How can a small helical protein hold on to a surface that mixes exposed hydrocarbon with charged and polar groups? It has to cover the greasy parts closely while leaving the polar ones a partner or access to water. Here that surface belongs to a cyclic nucleotide-binding domain-containing protein from Desulfobacter postgatei, and the binder is a 63-residue minibinder. Every structure is a computed model, and every outcome a prediction drawn from such models, not a measurement.

Target sequence: MLTNLQDLHDFLSRVPLFSSVPADQIQVIAGLFKKEFYHKGDIICRQDEPGDCMYVIRSGTVSVFKEADGEKIFVTELKRGDFFGEISLLLKASRNSTIEASLDVALFWHVMESEKPGSNQVLQFL

Starting binder: EKLSRLQFAKIIKGTIGERYEEAIRKAEESKDGNDDYKRVVEYYADTYDDLVIAVEELEEEEQ

In silico complex, binder last:
């Protein structure tokens, strides 16, 4: 059995998002991601709520919805290797869509840490 | 070589750009009046625009 860290490293090395990232940097990134599981029907992100992390889909699928005038409008489905939540992470903005597990989903997720002293000299993406 | 916050944002922007281009191609290939594909195109276009802003802000922080 692969360990959680080895499983994440192997997965990240194969997804298009990280295709240009050197293997030694994938090792660093793998140590920073956490694993989370959602059941079909679970809401992972709600539009307009605060968010501070992004997700990469390991297995399963999620549906992307936009909510307008009290209605939930399907936009697209995301699957293994896709990601979401990046806008909230990068712009420190509220979630721009509602994300719902359309099957049982295993995710890897990451919180961007501040560049404050003592916490970020060798952190996540540095 | 380190992966900085800026370089990661650029990678995300590039990946979303590819998804946007794919969505446009699918919309153009469809003959069914394709409001579904329009919504996908709009979603990725909006996401890409936000990523342009994110990259610009990170570039300013690095000067």
């Amino acid at each position: 059995m692969l360990t959680n860290l080895q499983d994440l490293h192997d997965f990240l090395s194969r997804v298009p998002l990280f295709s240009s990232v050197p293997a030694d940097q994938i090792q660093v990134i793998a140590g920073l991601f956490k694993k989370e599981f959602y059941h079909k029907g679970d809401i992972i992100c709600r539009q307009d709520e605060p968010g501070d992390c992004m997700y990469v889909i390991r297995s399963g699928t999620v549906s992307v919805f936009k909510e307008a005038d009290g209605e939930k409008i399907f936009v697209t489905e995301l699957k293994r290797g896709d990601f979401f939540g990046e806008i909230s992470l990068l712009l420190k903005a509220s979630r721009n869509s509602t994300i719902e597990a359309s099957l049982d989903v295993a995710l890897f997720w990451h919180v961007m840490e501040s560049e404050k002293p003592g916490s970020n000299q060798v952190l996540q993406f540095l | 070589e380190k992966l900085s916050r800026l370089q990661f944002a650029k990678i995300i922007k590039g990946t979303i750009g590819e998804r946007y281009e794919e969505a446009i191609r699918k919309a153009e290939e469809s003959k069914d009046g394709n409001d579904d594909y329009k919504r996908v195109v709009e979603y990725y276009a909006d996401t890409y625009d936000d990523l342009v802003i994110a990259v610009e802000e990170l570039e300013e922080e690095e000067q």

Each step mutates the best design so far and is compared with it. Mutations are always in the binder, and target residues are marked as such.

Problem. Indicate whether F8N with E57D raises, lowers or preserves predicted binding.

Solution. It lowers it sharply, and the starting design stays. F8, in the first helix, rests against target F18 and M54, whereas E57, in the second, only grazes target L91. The variant has no reliable docked model. Putting a small polar amide where a ring met hydrophobic residues is the likelier cause, though the two mutations are not separated.

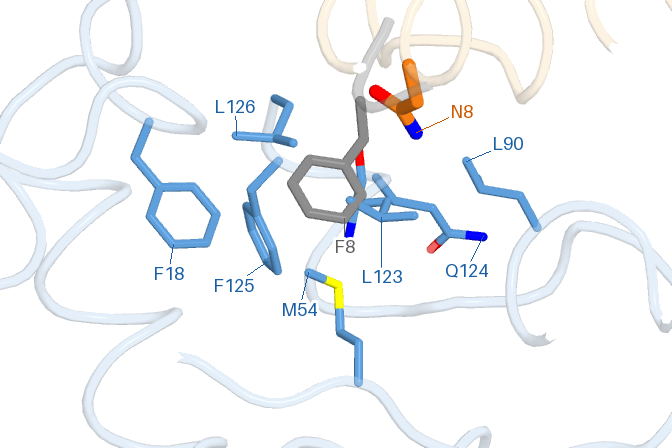
F8N beside target F18, M54 and L90, with the old side chain gray, the new one orange and target residues blue. Only one of the repeated predictions is pictured each time, with dashes for its possible hydrogen bonds; the text goes by what most predictions agree on, which may be fewer bonds.

Problem. Does predicted binding get worse or better with F8L and Y43P?

Solution. Much worse, and both are dropped. Leucine keeps position 8 hydrophobic but gives up the broad aromatic face. Y43 lies across target V64 and V75, and proline both removes that ring and tends to break helices. With no trustworthy model of the complex, either could be responsible.

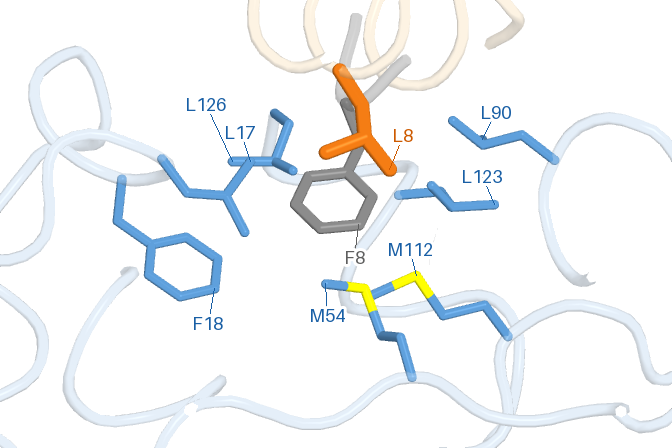
F8L among target L17, F18, M54 and L90.

Problem. How does predicted binding shift, if at all, with A9K, R39F and Y43L?

Solution. It shifts far downward, so nothing is kept. A9 sits against target L90, where a long, charged lysine may not fit. R39 leans on target I73 and hydrogen-bonds to the backbone of target F74, a bond that a phenylalanine side chain cannot make. Y43 again loses its ring. No convincing bound arrangement emerges to show which matters most.

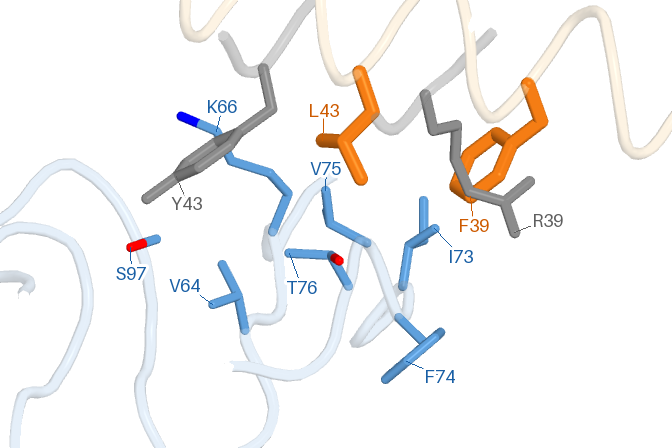
Y43L and R39F laid onto the earlier design's pose, near target V64, I73, F74 and V75.

Problem. Are L3F, R5K and F8W together expected to increase affinity?

Solution. No; little change is expected, and the starting design stays. In the opening loop, F3 keeps the leucine's contact with target I29 and adds target V21 and Q25. K5 settles against target L90, M112 and L123. W8 retains target F18 and M54 and reaches target I29, F33, H110 and M112. The site apparently has room for larger rings, but the extra contact brings no net predicted gain.

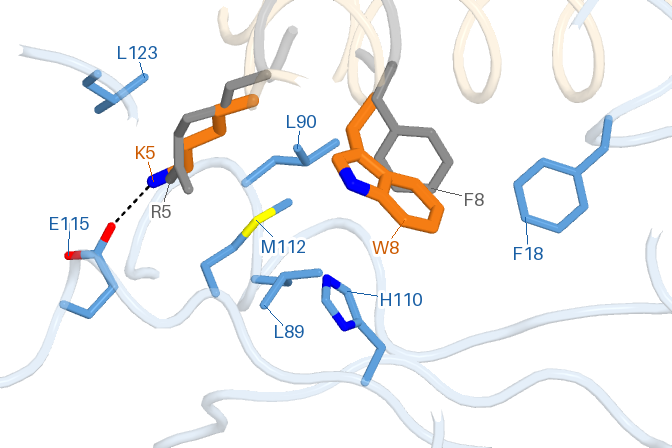
F8W and R5K near target F18, L90, H110, M112 and L123.

Problem. What are F8G and A54D likely to do to binding?

Solution. Likely diminish it greatly; neither is retained. Glycine removes the side chain that met target F18 and M54, and it also favors helix poorly. Aspartate puts a charge where A54, in the second helix, touches target L91. Both plausibly spoil hydrophobic contact, and the variant cannot be placed on the target with confidence.

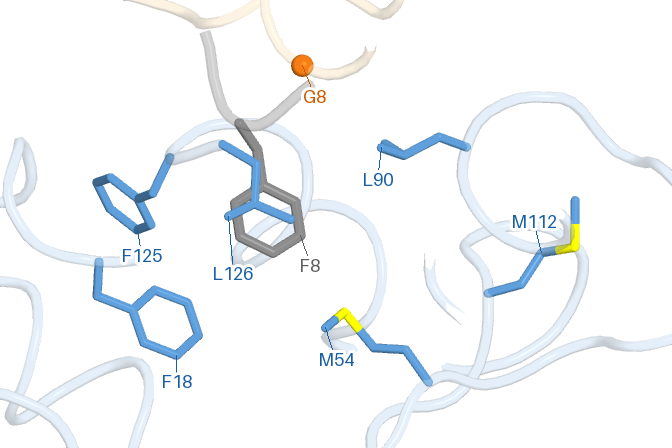
F8G with target F18, M54 and L90.

Problem. Any binding benefit from V40A and Y44K?

Solution. None. The pair is a large predicted liability and is discarded. In the second helix, V40 only brushes target V75 and T76, and Y44 target T76 and L78. Such light contacts do not explain why the variant lacks a dependable docked model. These residues may help support the binder's own fold.

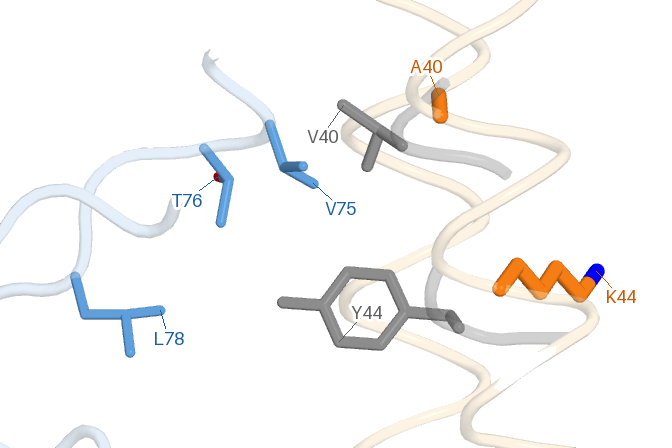
V40A and Y44K beside target V75, T76 and L78.

Problem. Indicate whether L3V with A9V raises, lowers or preserves predicted binding.

Solution. It lowers it severely, and the starting design remains. Valine shortens the reach of L3 toward target I29, while at position 9 it adds branched bulk against target L90. No credible complex results. Both variants that enlarge A9 fare badly, hinting at tight space, although each carries other mutations.

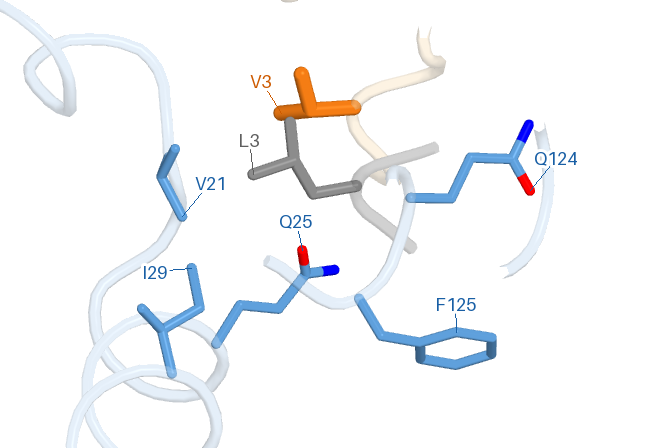
L3V near target V21, Q25 and I29.

Problem. Does predicted binding get worse or better with I11L and I12A?

Solution. Better, and this becomes the best design so far. Both lie in the first helix. Position 11 moves from target L17 to target V21. I12 touches target L17, M54, F83 and E86, of which alanine keeps only F83. Meanwhile the binder's F8 gains target E86 and L90. The smaller residue may let the neighboring ring seat more fully, though the credit belongs to the pair.

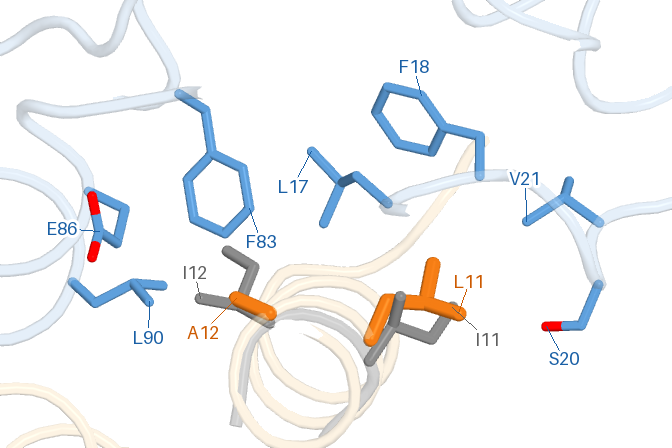
I12A and I11L near target L17, V21, F83 and E86.

Problem. How does predicted binding shift, if at all, with L3N, S4G and E57D?

Solution. It shifts downward, and the mutations are left behind. N3 loses the leucine's hold on target I29, G4 only skims the target, and D57 has no lasting contact. The binder moves: R39 gains a salt bridge to target E71, but R5 loses its hydrogen bond to the backbone of target L90, and A12 leaves target F83. A more polar, flexible loop may anchor this end less well.

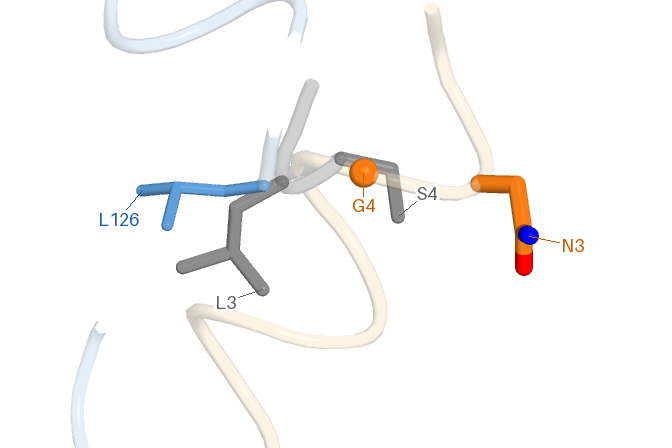
L3N and S4G near target L126, with the old binder laid onto the new pose.

Problem. Are R5I and T47M expected to increase affinity?

Solution. No; a decrease is expected, so neither is kept. R5, in the first helix, hydrogen-bonds to the backbone of target L90 and pairs with target E113, though it also lies near the like-charged target K92. Isoleucine trades these for nonpolar contact with target L90 and L123. In the second helix, T47 rests on target I87, whereas methionine only grazes target E86, I87 and N96. Either exchange could account for the drop.

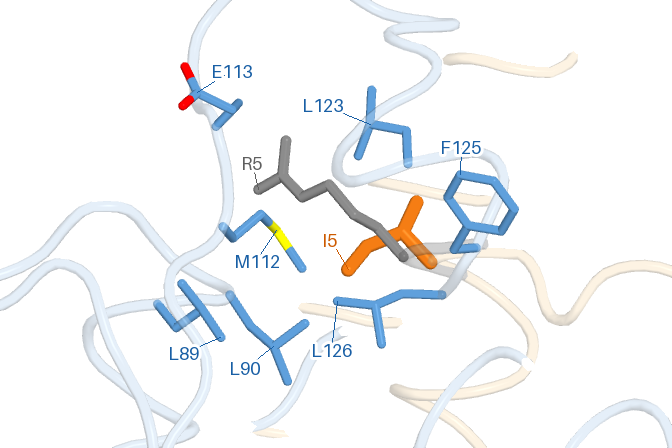
R5I among target L90, E113 and L123.

Problem. What are E1M and K2H likely to do to binding?

Solution. Likely next to nothing, and the best design so far stands. Position 1 remains at the fringe, near target V28. K2 hardly reaches target Q25, while H2 lies against target V122 and Q124. Contact at this exposed tip may simply be too peripheral to register here.

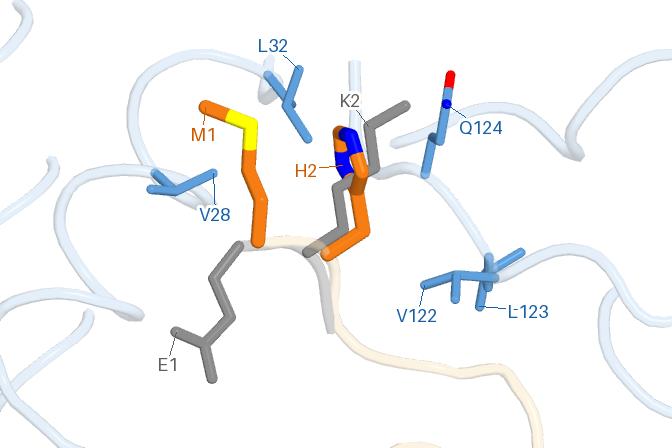
K2H and E1M near target V28, V122 and Q124.

Problem. Any binding benefit from R19K, V40Y and L58Y?

Solution. None; they are a predicted liability and are set aside. K19 preserves the arginine's salt bridge with target D82. Y40 makes firmer contact with target T76 than valine does, and Y58, late in the second helix, turns a glancing touch on target L90 into close contact and a hydrogen bond to its backbone. These contacts do not explain the decline.

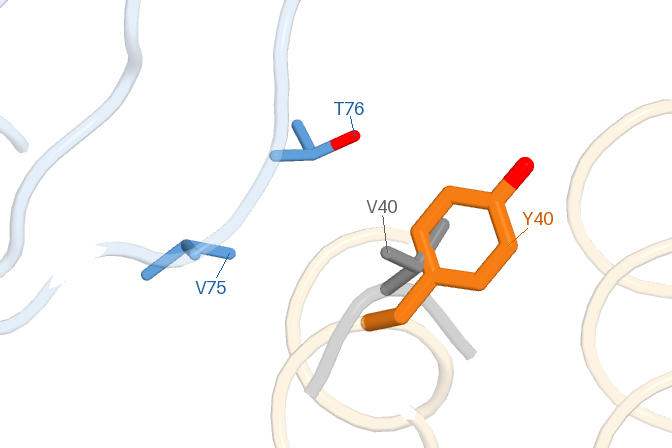
V40Y beside target V75 and T76.

Problem. Indicate whether K2P, R5P and T47N together raise, lower or preserve predicted binding.

Solution. They raise it, and all are carried forward. P2 fits against target V28 and Q124. P5 gives up the arginine's polar bonds and touches target L123. N47 exchanges contact with target I87 for a hydrogen bond to target N96, and the binder's L3 gains target V21. Prolines in a loop and at the start of a helix may steady the backbone, while the amide finds a polar partner. No mutation is isolated, but the salt bridge at position 5 appears dispensable in this combination.

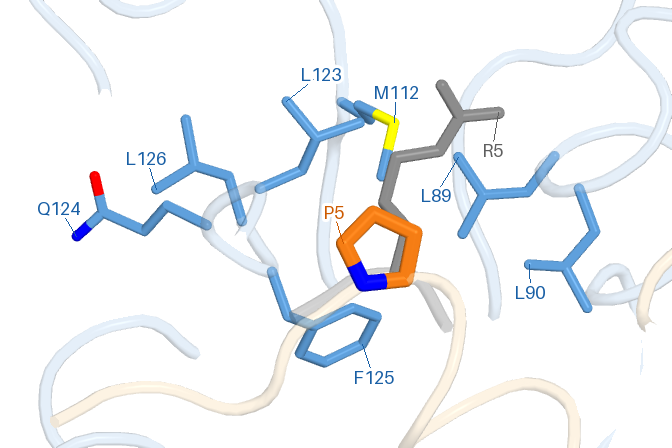
R5P near target L90, M112 and L123.

Problem. Does predicted binding get worse or better with S4M, L11G and I16Y?

Solution. Far worse, and all are rejected. S4 has no consistent target contact to lose. Glycine strips away the contact of L11 with target V21 and may loosen the first helix, while tyrosine could crowd target F83, where I16 rests. These remain inferences, since the variant docks too uncertainly to inspect.

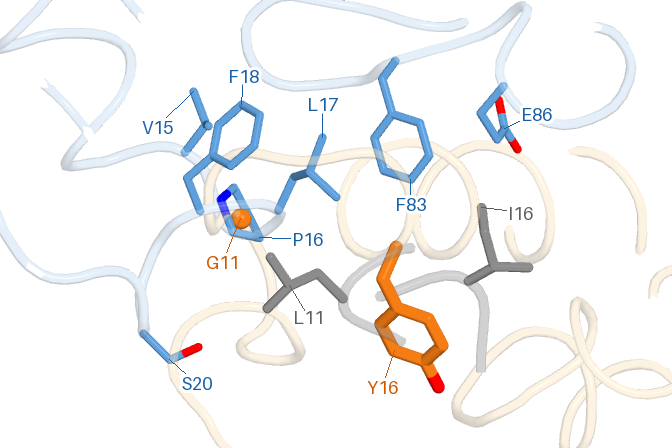
L11G and I16Y laid onto the earlier design's pose, near target L17, F18 and F83.

Problem. How does predicted binding shift, if at all, with E1S and T15V?

Solution. It shifts upward, giving a new best design so far. Position 1 loses a backbone hydrogen bond to target Q25 and now just brushes target Q124. In the first helix, valine replaces the hydroxyl of T15 with a methyl, keeping target F83 and adding target P16, although the binder's L11 slips off target V21. A better match to this nonpolar patch is a plausible reason, but E1S may contribute.

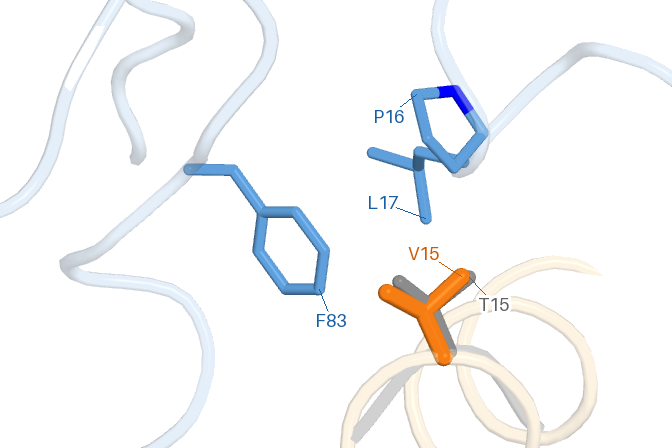
T15V against target P16, L17 and F83.

Problem. Are V52T and L58H expected to increase affinity?

Solution. No; essentially no change is expected, and they are not adopted. Position 52, in the second helix, makes no persistent target contact with either side chain. H58 hydrogen-bonds to the backbone of target L90, as Y58 does in the earlier variant, and again no net gain is predicted. A bond at the rim may do little more than replace one with water.

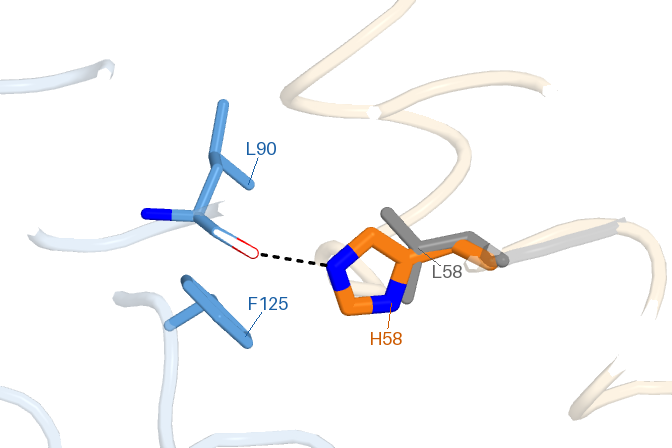
L58H near target L90 and F125.

The best design overall carries E1S, K2P, R5P, I11L, I12A, T15V and T47N. It is predicted to bind far better than the start, through a confidently modelled interface.

Final binder: SPLSPLQFAKLAKGVIGERYEEAIRKAEESKDGNDDYKRVVEYYADNYDDLVIAVEELEEEEQ

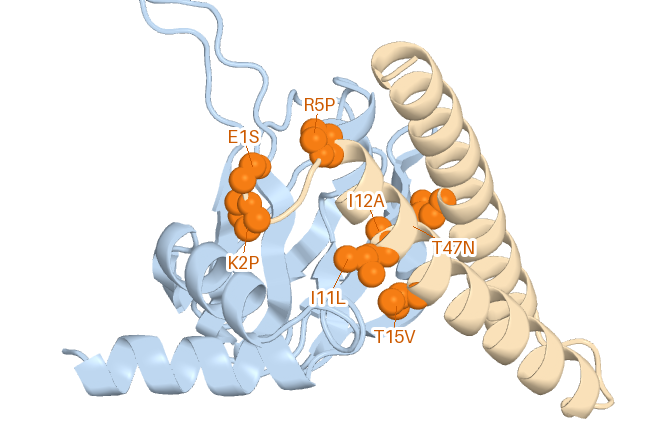
The whole final complex, with the target pale blue, the binder pale orange and side chains that differ from the start as orange spheres.

What does this target want? The predictions favor a closely fitted hydrophobic core, with an aromatic ring at binder position 8 against target L17, M54 and L90, flanked by small residues at 9 and 12. They favor nonpolar V15 and I16 over target F83, a sizable hydrophobic residue at 3 against target I29, and prolines at 2 and 5. Along the second helix, Y43 covers target V64 and V75, while D50, L51 and A54 cover target I87 and L91. Polar groups have specific partners: R19 with target D82, R39 with the backbone of target F74, and N47 with target N96.

With the caution that mutations always come in groups, the predictions argue against shrinking position 8 or 43, enlarging 9, shortening 3, placing glycine in the first helix or putting a charge at 54. Lightly touching residues such as V40 and Y44 are not necessarily free to change, and added contacts alone do not promise stronger predicted binding.